Biochemist: How does a nanobody grip a surface that mixes greasy side chains, charges and loop backbone? Burying the first is useful, but polar groups need partners once they lose their water.

The target is a DUF5076 domain-containing protein from Brevundimonas: MTAAALPIPEEITADGESVTELARVWWNGDVPAMVIRPALRDPALMGGVLAELAWNFSRAYAGSHGLDQEQALQGIVQGWQDAHRRAEGLKGTPLMPSVSVAKISGE

The starting nanobody is: QVQLQESGGGLVQPGGSLRLSCAASGSNIKNYNVGWYRQPPGKQREWVATIDTGGGTKYADSVKGRFAISRDNAKNTVYLQMNDLKPEDTAVYYCNAISIYSESWGQGTQVTVSS

Predicted starting complex, target first:
């Protein structure tokens, strides 16, 4: 497997040192694998990041897959709701995504 | 996207044994909790046994000590060993694989316990 890492946008590689990578996520068969860095002190701010990710994916689906953008967003929202519903039925059962937590260095 | 196919059902006398197999394809069974359910004639589907992704098992009271669920992730298969079978175990047996991303059912395999 030789899939290249997604590039870092040039707009954020400037001399300011306020940039931190929050997550790397891969689809590994039928589950994700991820490395996360919980650098945002307020979890609600992370909630905002997740919402923007959903909106950006919905636009990308419209551009690359020919889906209606609103339908794509509703599909993402439905997937979120279904996952939470299923998680309730699985409580007490280990969820087995591959997760690593990156160090918040120098802080 | 996991597809499940049950096998191993059949006709058996009371006191006999059968081993059911639930073969998975299209995905790795290791990522799923797998359960066996059964539907007796004219009755609702009922839970029989579950094996989780960590290998933990649970059983319905009616089958404890007689049935054993196991998984072989290398063969992408889950088994139900059924011992000391009784006429009331007669049913179509279904396997079910569930994660937070999906749920799949097999087509069922008939088990008939009759003298």
């Amino acid at each position: 497997m030789t899939a290249a890492a997604l590039p870092i946008p040039e707009e954020i590689t400037a001399d300011g040192e306020s940039v931190t990578e929050l997550a790397r996520v891969w689809w590994n068969g039928d589950v994700p694998a991820m490395v996360i860095r919980p650098a945002l002190r307020d979890p609600a701010l992370m909630g905002g990041v997740l919402a923007e990710l959903a909106w950006n994916f919905s636009r990308a689906y419209a551009g690359s897959h020919g889906l209606d953008q609103e339908q794509a967003l509703q599909g993402i929202v439905q997937g979120w709701q279904d996952a939470h519903r299923r998680a309730e039925g699985l409580k007490g059962t280990p969820l087995m995504p591959s997760v690593s937590v990156a160090k918040i260095s120098g802080e | 996207q996991v597809q499940l196919q049950e096998s191993g059902g059949g006709l058996v006398q009371p006191g006999g044994s059968l081993r059911l197999s639930c073969a998975a394809s299209g995905s790795n069974i290791k990522n799923y909790n797998v359960g066996w359910y059964r539907q007796p004639p004219g009755k609702q589907r009922e839970w029989v046994a579950t094996i989780d992704t960590g290998g933990g098992t649970k059983y319905a009271d009616s089958v404890k000590g007689r049935f054993a669920i196991s998984r072989d992730n290398a063969k992408n298969t889950v088994y139900l060993q059924m011992n000391d079978l009784k006429p009331e175990d007669t049913a179509v047996y279904y396997c079910n694989a569930i994660s937070i991303y999906s749920e799949s059912w097999g087509q069922g395999t008939q088990v008939t316990v009759s003298s």

Structural biologist: The site spans a helix, strand residues and loops. Every structure and outcome here is a computed prediction, with no laboratory measurement behind it. Numbering runs sequentially along each chain rather than by an antibody scheme. Each mutant is built on, and compared with, the best design so far, the incumbent.

Biochemist: In the binder's CDR2, D52 grazes target T93 and P94. Is D52->Y expected to increase affinity?

Structural biologist: No, a decrease is expected. The mutant cannot be placed reliably, so contacts offer no explanation. D52 stays.

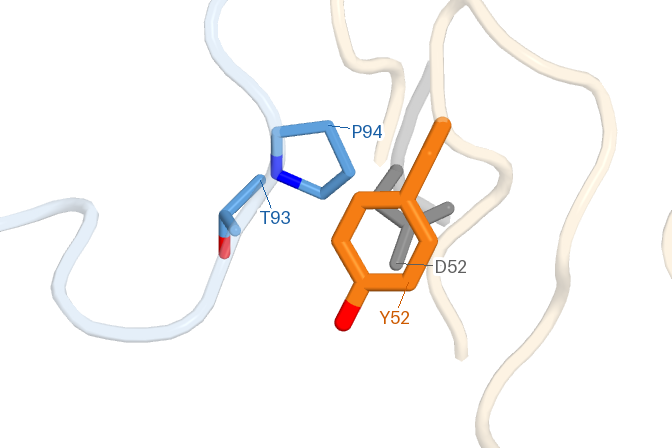
D52->Y beside target T93 and P94, with the old side chain gray, the new one orange and target residues blue. Dashes in these pictures mark polar contacts in a single prediction; only those that persist from model to model count as bonds in the text.

Biochemist: In CDR3, I100 rests against target A83, A87 and L95, with a backbone hydrogen bond to R86, which S102 just brushes. Does I100->W/S102->F strengthen the hold?

Structural biologist: Yes, predicted binding strengthens, making this the incumbent. The pose shifts: W100 covers target A83, H84 and A87, keeping the backbone bond, while F102 meets target W27 and D30. The rings probably bury more surface, though their contributions are inseparable here.

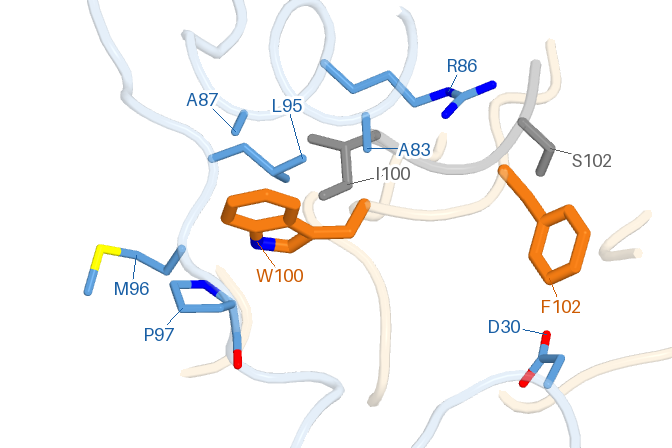
I100->W/S102->F with target D30, A83, R86, A87 and L95.

Biochemist: S99 skims target R86 and L95. Will S99->N let the binder engage more strongly?

Structural biologist: Yes, more strongly in the model, and we keep it. N99 itself makes little contact, but binder N31 gains a hydrogen bond to target D30, and Y101 regains a backbone bond to target R86. The benefit may be indirect, through loop shape.

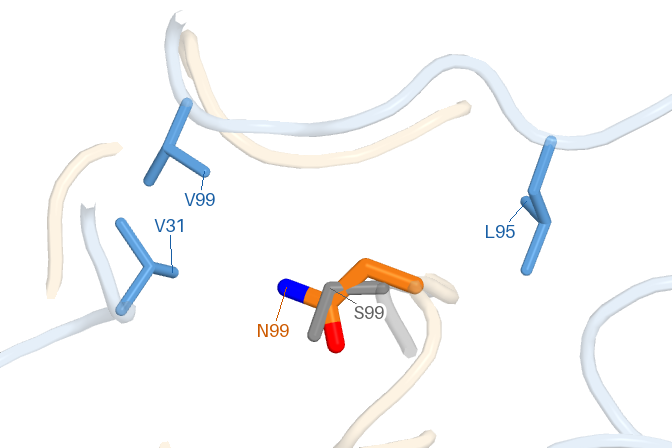
S99->N near target V31 and L95.

Biochemist: N28, in CDR1, bonds through its backbone to target D30, and F102 now only brushes target W27, D30 and R86. Up, down or flat for N28->T/F102->S?

Structural biologist: Flat, as predicted, so the incumbent stands. T28 merely grazes target D30, and S102 target R86. Some hydrogen bonds go, but Y101 regains packing on target W27, perhaps compensating.

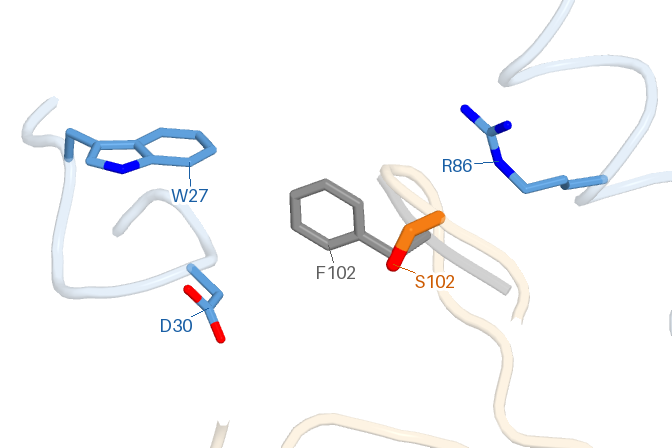
F102->S with target W27, D30 and R86.

Biochemist: S27 hydrogen-bonds to target D30, N33 lies against target L90 and L95, and T53 hardly reaches target M96. Should S27->N/N33->E/T53->Y raise affinity?

Structural biologist: Yes, an increase is expected, and all three carry forward. In a shifted pose, N27 adds packing on target D30, Y53 meets target L95, and E33 bonds to the backbone of target K91 and G92. Binder T50 and K58 also reach that lysine. Gripping this loop plausibly helps, but no single edit can claim the gain.

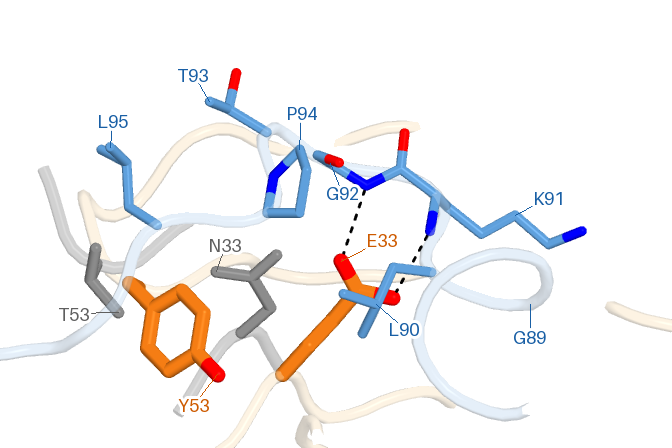
N33->E/T53->Y along target G89 to L95.

Biochemist: N27 bonds and packs with target D30, D52 rests on target G92, and Y53 on target L95. Does N27->S/D52->N/Y53->T tighten binding?

Structural biologist: No, modelled binding weakens. S27 keeps the hydrogen bond and N52 makes one to the target's G92 backbone, but T53 only grazes target T93. Lost packing at binder positions 27 and 53 may outweigh the new bond.

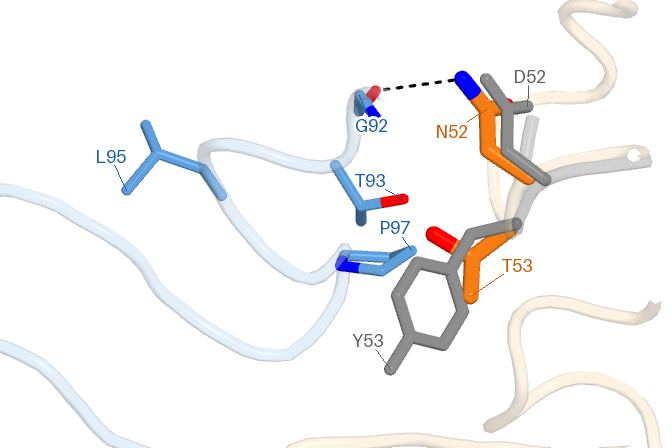
D52->N/Y53->T near target G92, T93, L95 and P97.

Biochemist: CDR3's I98 sits against target R86. Will I98->L engage more strongly?

Structural biologist: Yes, by prediction, and it becomes the incumbent. L98 contacts target G89 and L90 as well as R86. Leucine branches farther from the backbone, which seems to fit better where the helix ends.

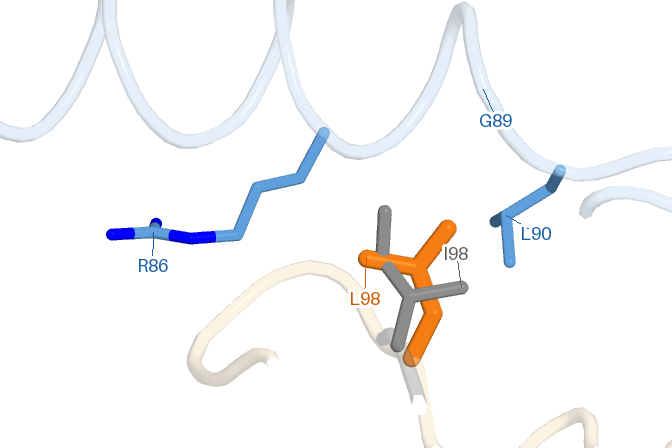
I98->L with target R86, G89 and L90.

Biochemist: N27 holds target D30, Y101 lies on target W27 and P32, and F102 on target W27 and D30. Which way does N27->S/Y101->V/F102->S go?

Structural biologist: Sharply down in the prediction. V101 retains target P32, but neither it nor S102 packs against target W27. S27 keeps its bond, while binder Y32 loses target D30. Uncovering the tryptophan is a likely contributor.

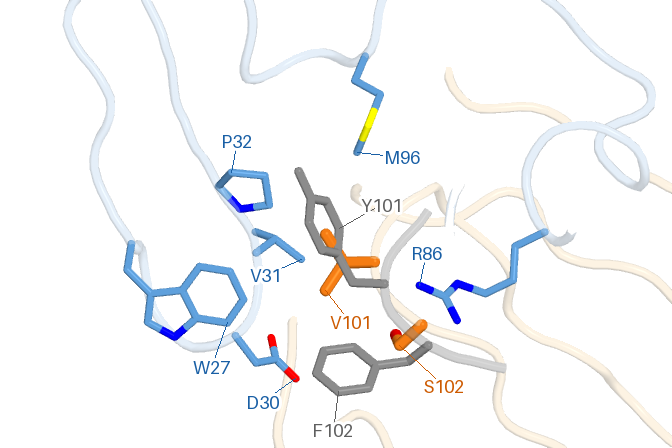
Y101->V/F102->S with target W27, D30, P32 and R86.

Biochemist: N31 contacts target V31, and L98 target R86, G89 and L90. Is N31->L/L98->F expected to improve affinity?

Structural biologist: No, a large decrease is expected. No dependable pose emerges. Phenylalanine might crowd the helix end, but either edit could be responsible.

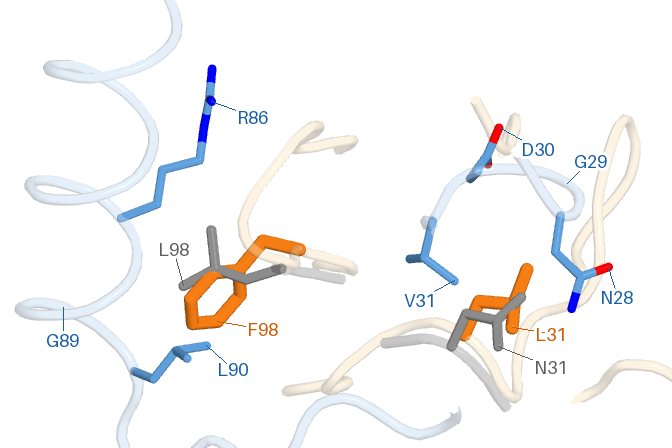
N31->L/L98->F near target D30, V31, R86, G89 and L90.

Biochemist: E33 packs against target L90 and K91 and bonds to the K91 and G92 backbone, while L98 sits at the helix end. Does E33->Q/L98->A strengthen the grip?

Structural biologist: No, the predicted grip is far weaker. The pose moves, both new residues settle on target L95, and binder T50 and K58 lose contacts with target K91. Removing a charge and a snug side chain together may unseat the loop.

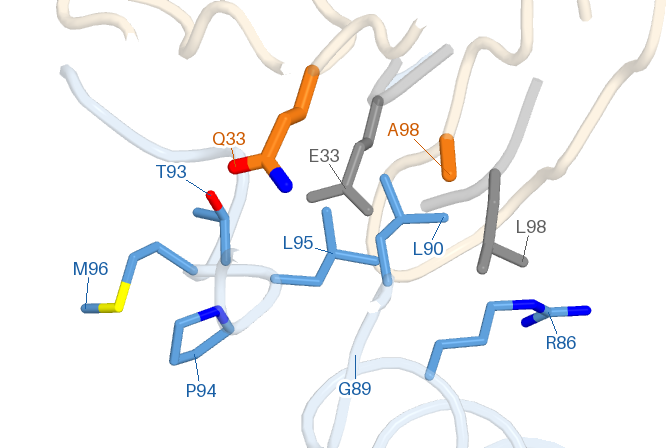
E33->Q/L98->A with target R86, G89, L90 and L95.

Biochemist: With E33 bonded to that loop backbone, will E33->Y alone engage more strongly?

Structural biologist: No, much less strongly in the model. Y33 packs against target L90 and T93 without those bonds, and binder W47, T50 and K58 lose contacts with target K91. A ring apparently cannot replace a carboxylate suited to accepting hydrogen bonds from backbone NH groups.

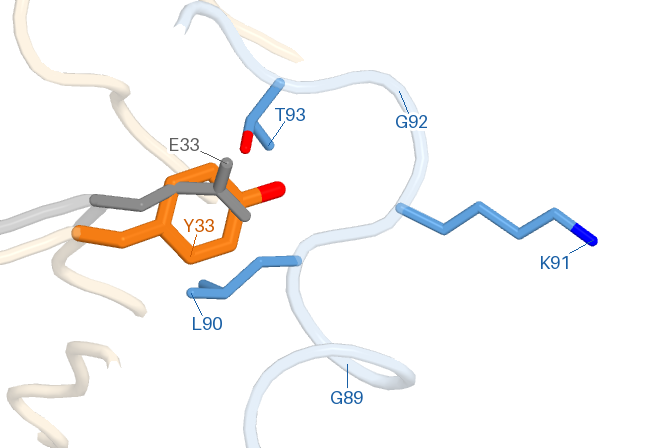
E33->Y beside target G89 to T93.

Biochemist: W100 covers target A83, H84 and A87. Up, down or flat for W100->I?

Structural biologist: Down, the model says. I100 keeps both alanines and the backbone bond to target R86 but misses H84, and binder L98 loses target G89. This isolates the tryptophan's value, probably its broad coverage of the helix.

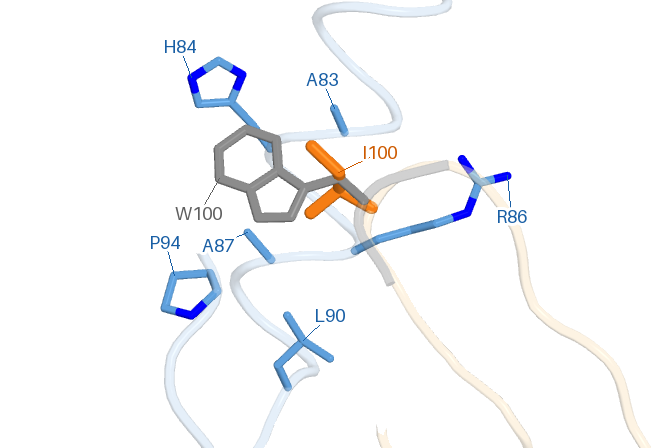
W100->I with target A83, H84, R86 and A87.

Biochemist: E33 holds the target's K91 loop, while Y101 and F102 flank target W27. Should E33->R/Y101->F/F102->M increase affinity?

Structural biologist: No, a steep drop is expected. F101 preserves the tyrosine's packing, but M102 only skims target R86, and R33 bonds to the target's G89 backbone instead of K91 and G92. Positive charge near that lysine may contribute, as may the missing ring.

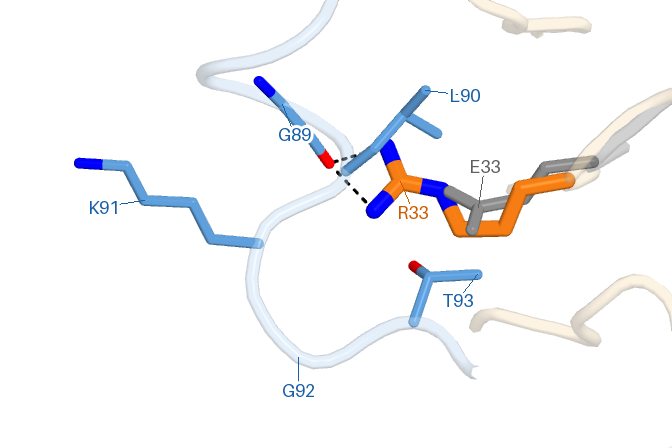
E33->R beside target G89 to T93.

Biochemist: Y101 lies against target W27 and P32. Does Y101->R strengthen the hold?

Structural biologist: No, computed binding is much weaker. R101 reaches both, plus target V31, and bonds through its backbone to target R86, yet binder Q1, N27 and Y32 lose contacts with target D30. A charge may suit this nonpolar patch poorly, despite the extra reach.

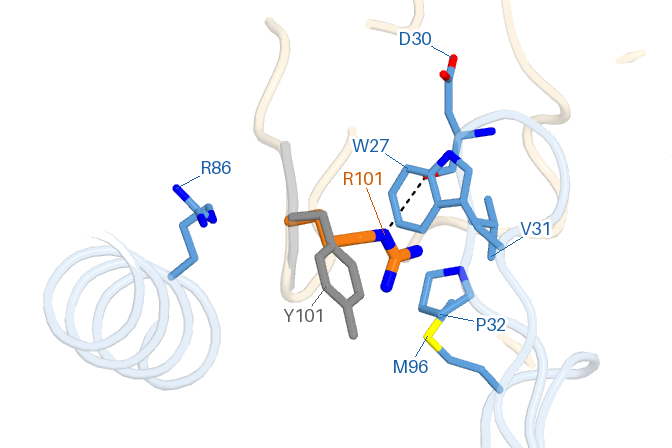
Y101->R with target W27, D30, V31, P32 and R86.

Biochemist: CDR2's K58 packs against target K91 and bonds to its backbone, and Y101 and F102 contact target W27. Will K58->E/Y101->F/F102->D engage more strongly?

Structural biologist: No, far less strongly by prediction. F101 keeps its packing, but E58 has no lasting contact and D102 just grazes target R86. Glutamate cannot donate lysine's hydrogen bond, and aspartate may be repelled by target D30.

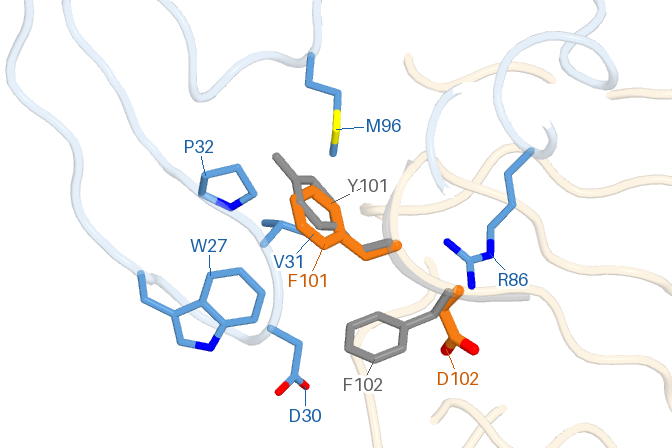
Y101->F/F102->D with target W27, D30, P32 and R86.

Biochemist: N27 hydrogen-bonds to target D30, and K58 to the target's K91 backbone. Which direction for N27->V/K58->R?

Structural biologist: The prediction is down. R58 reproduces the lysine's contacts, whereas V27 packs on target D30 without bonding, and binder Q1 and Y32 lose it too. That suggests the valine, though the edits aren't separated.

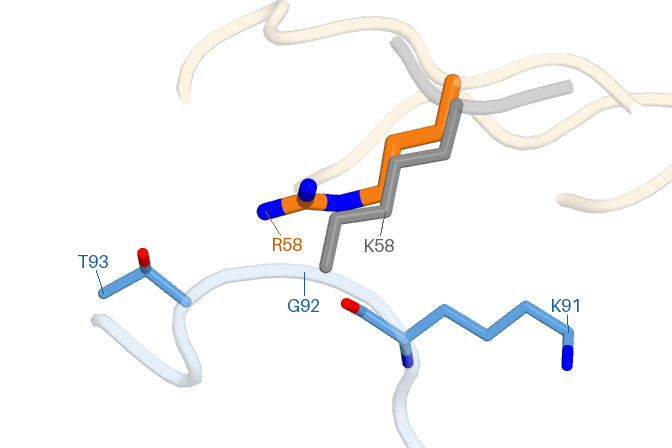
K58->R near target K91, G92 and T93.

Biochemist: Y101 presents its ring to target W27 and P32. Is Y101->P expected to raise affinity?

Structural biologist: No, a large fall is expected, with no trustworthy pose. Proline removes the aromatic ring and backbone NH, and might distort CDR3.

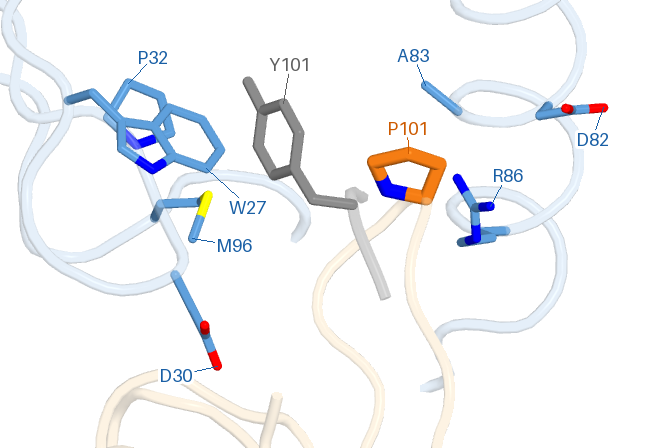
Y101->P laid onto the earlier design's pose, near target W27, P32 and R86.

Biochemist: Y32 bonds and packs with target D30, E33 bonds to the target's K91 and G92 backbone, and D52 rests on that glycine. Does Y32->G/E33->D/D52->L strengthen binding?

Structural biologist: No, predicted binding weakens greatly. G32 makes no stable contact, the shorter D33 keeps the bond to target K91 but not G92, and L52 packs against K91. Binder F102 also loses its packing, so both ends of the site probably suffer.

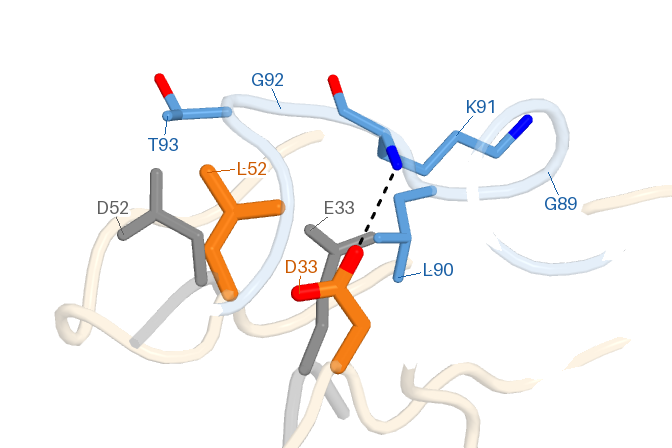
E33->D/D52->L along target G89 to T93.

Biochemist: Which design is best overall?

Structural biologist: The incumbent carrying S27->N/N33->E/T53->Y/I98->L/S99->N/I100->W/S102->F, with a confidently modelled interface and far better predicted binding than the start.

Its sequence is: QVQLQESGGGLVQPGGSLRLSCAASGNNIKNYEVGWYRQPPGKQREWVATIDYGGGTKYADSVKGRFAISRDNAKNTVYLQMNDLKPEDTAVYYCNALNWYFESWGQGTQVTVSS

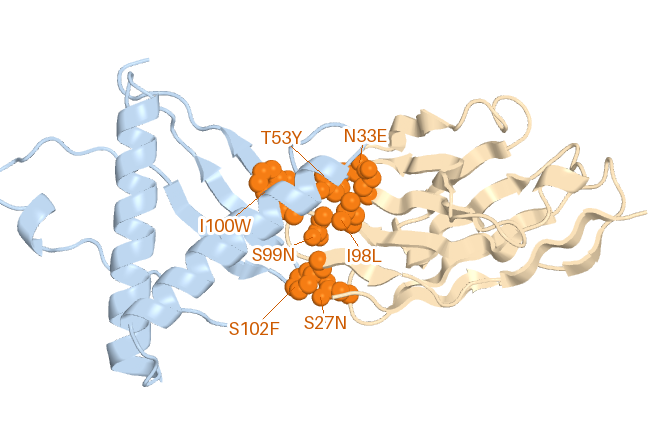
The final complex, target pale blue and binder pale orange, with side chains that differ from the start as orange spheres.

Biochemist: So what does this target want?

Structural biologist: On the target's helix, the predictions favor a broad tryptophan at binder position 100 and leucine at 98, with asparagine at 99 perhaps shaping CDR3. Target W27 and P32 suit an aromatic ring at binder 101. Phenylalanine at 102 joins it, though the evidence comes from combined edits and one removal made no net difference.

Target D30 takes hydrogen bonds from binder N27 and Y32. The target loop around K91 favors glutamate at binder 33 and a long donor such as lysine at 58, with Y53 covering target L95 to P97.

The predictions argue against tyrosine at binder 33 or 52, arginine or proline at 101, and shrinking W100. Every mutant that replaces E33 fares far worse, so its hydrogen bonds to the target backbone look worth preserving.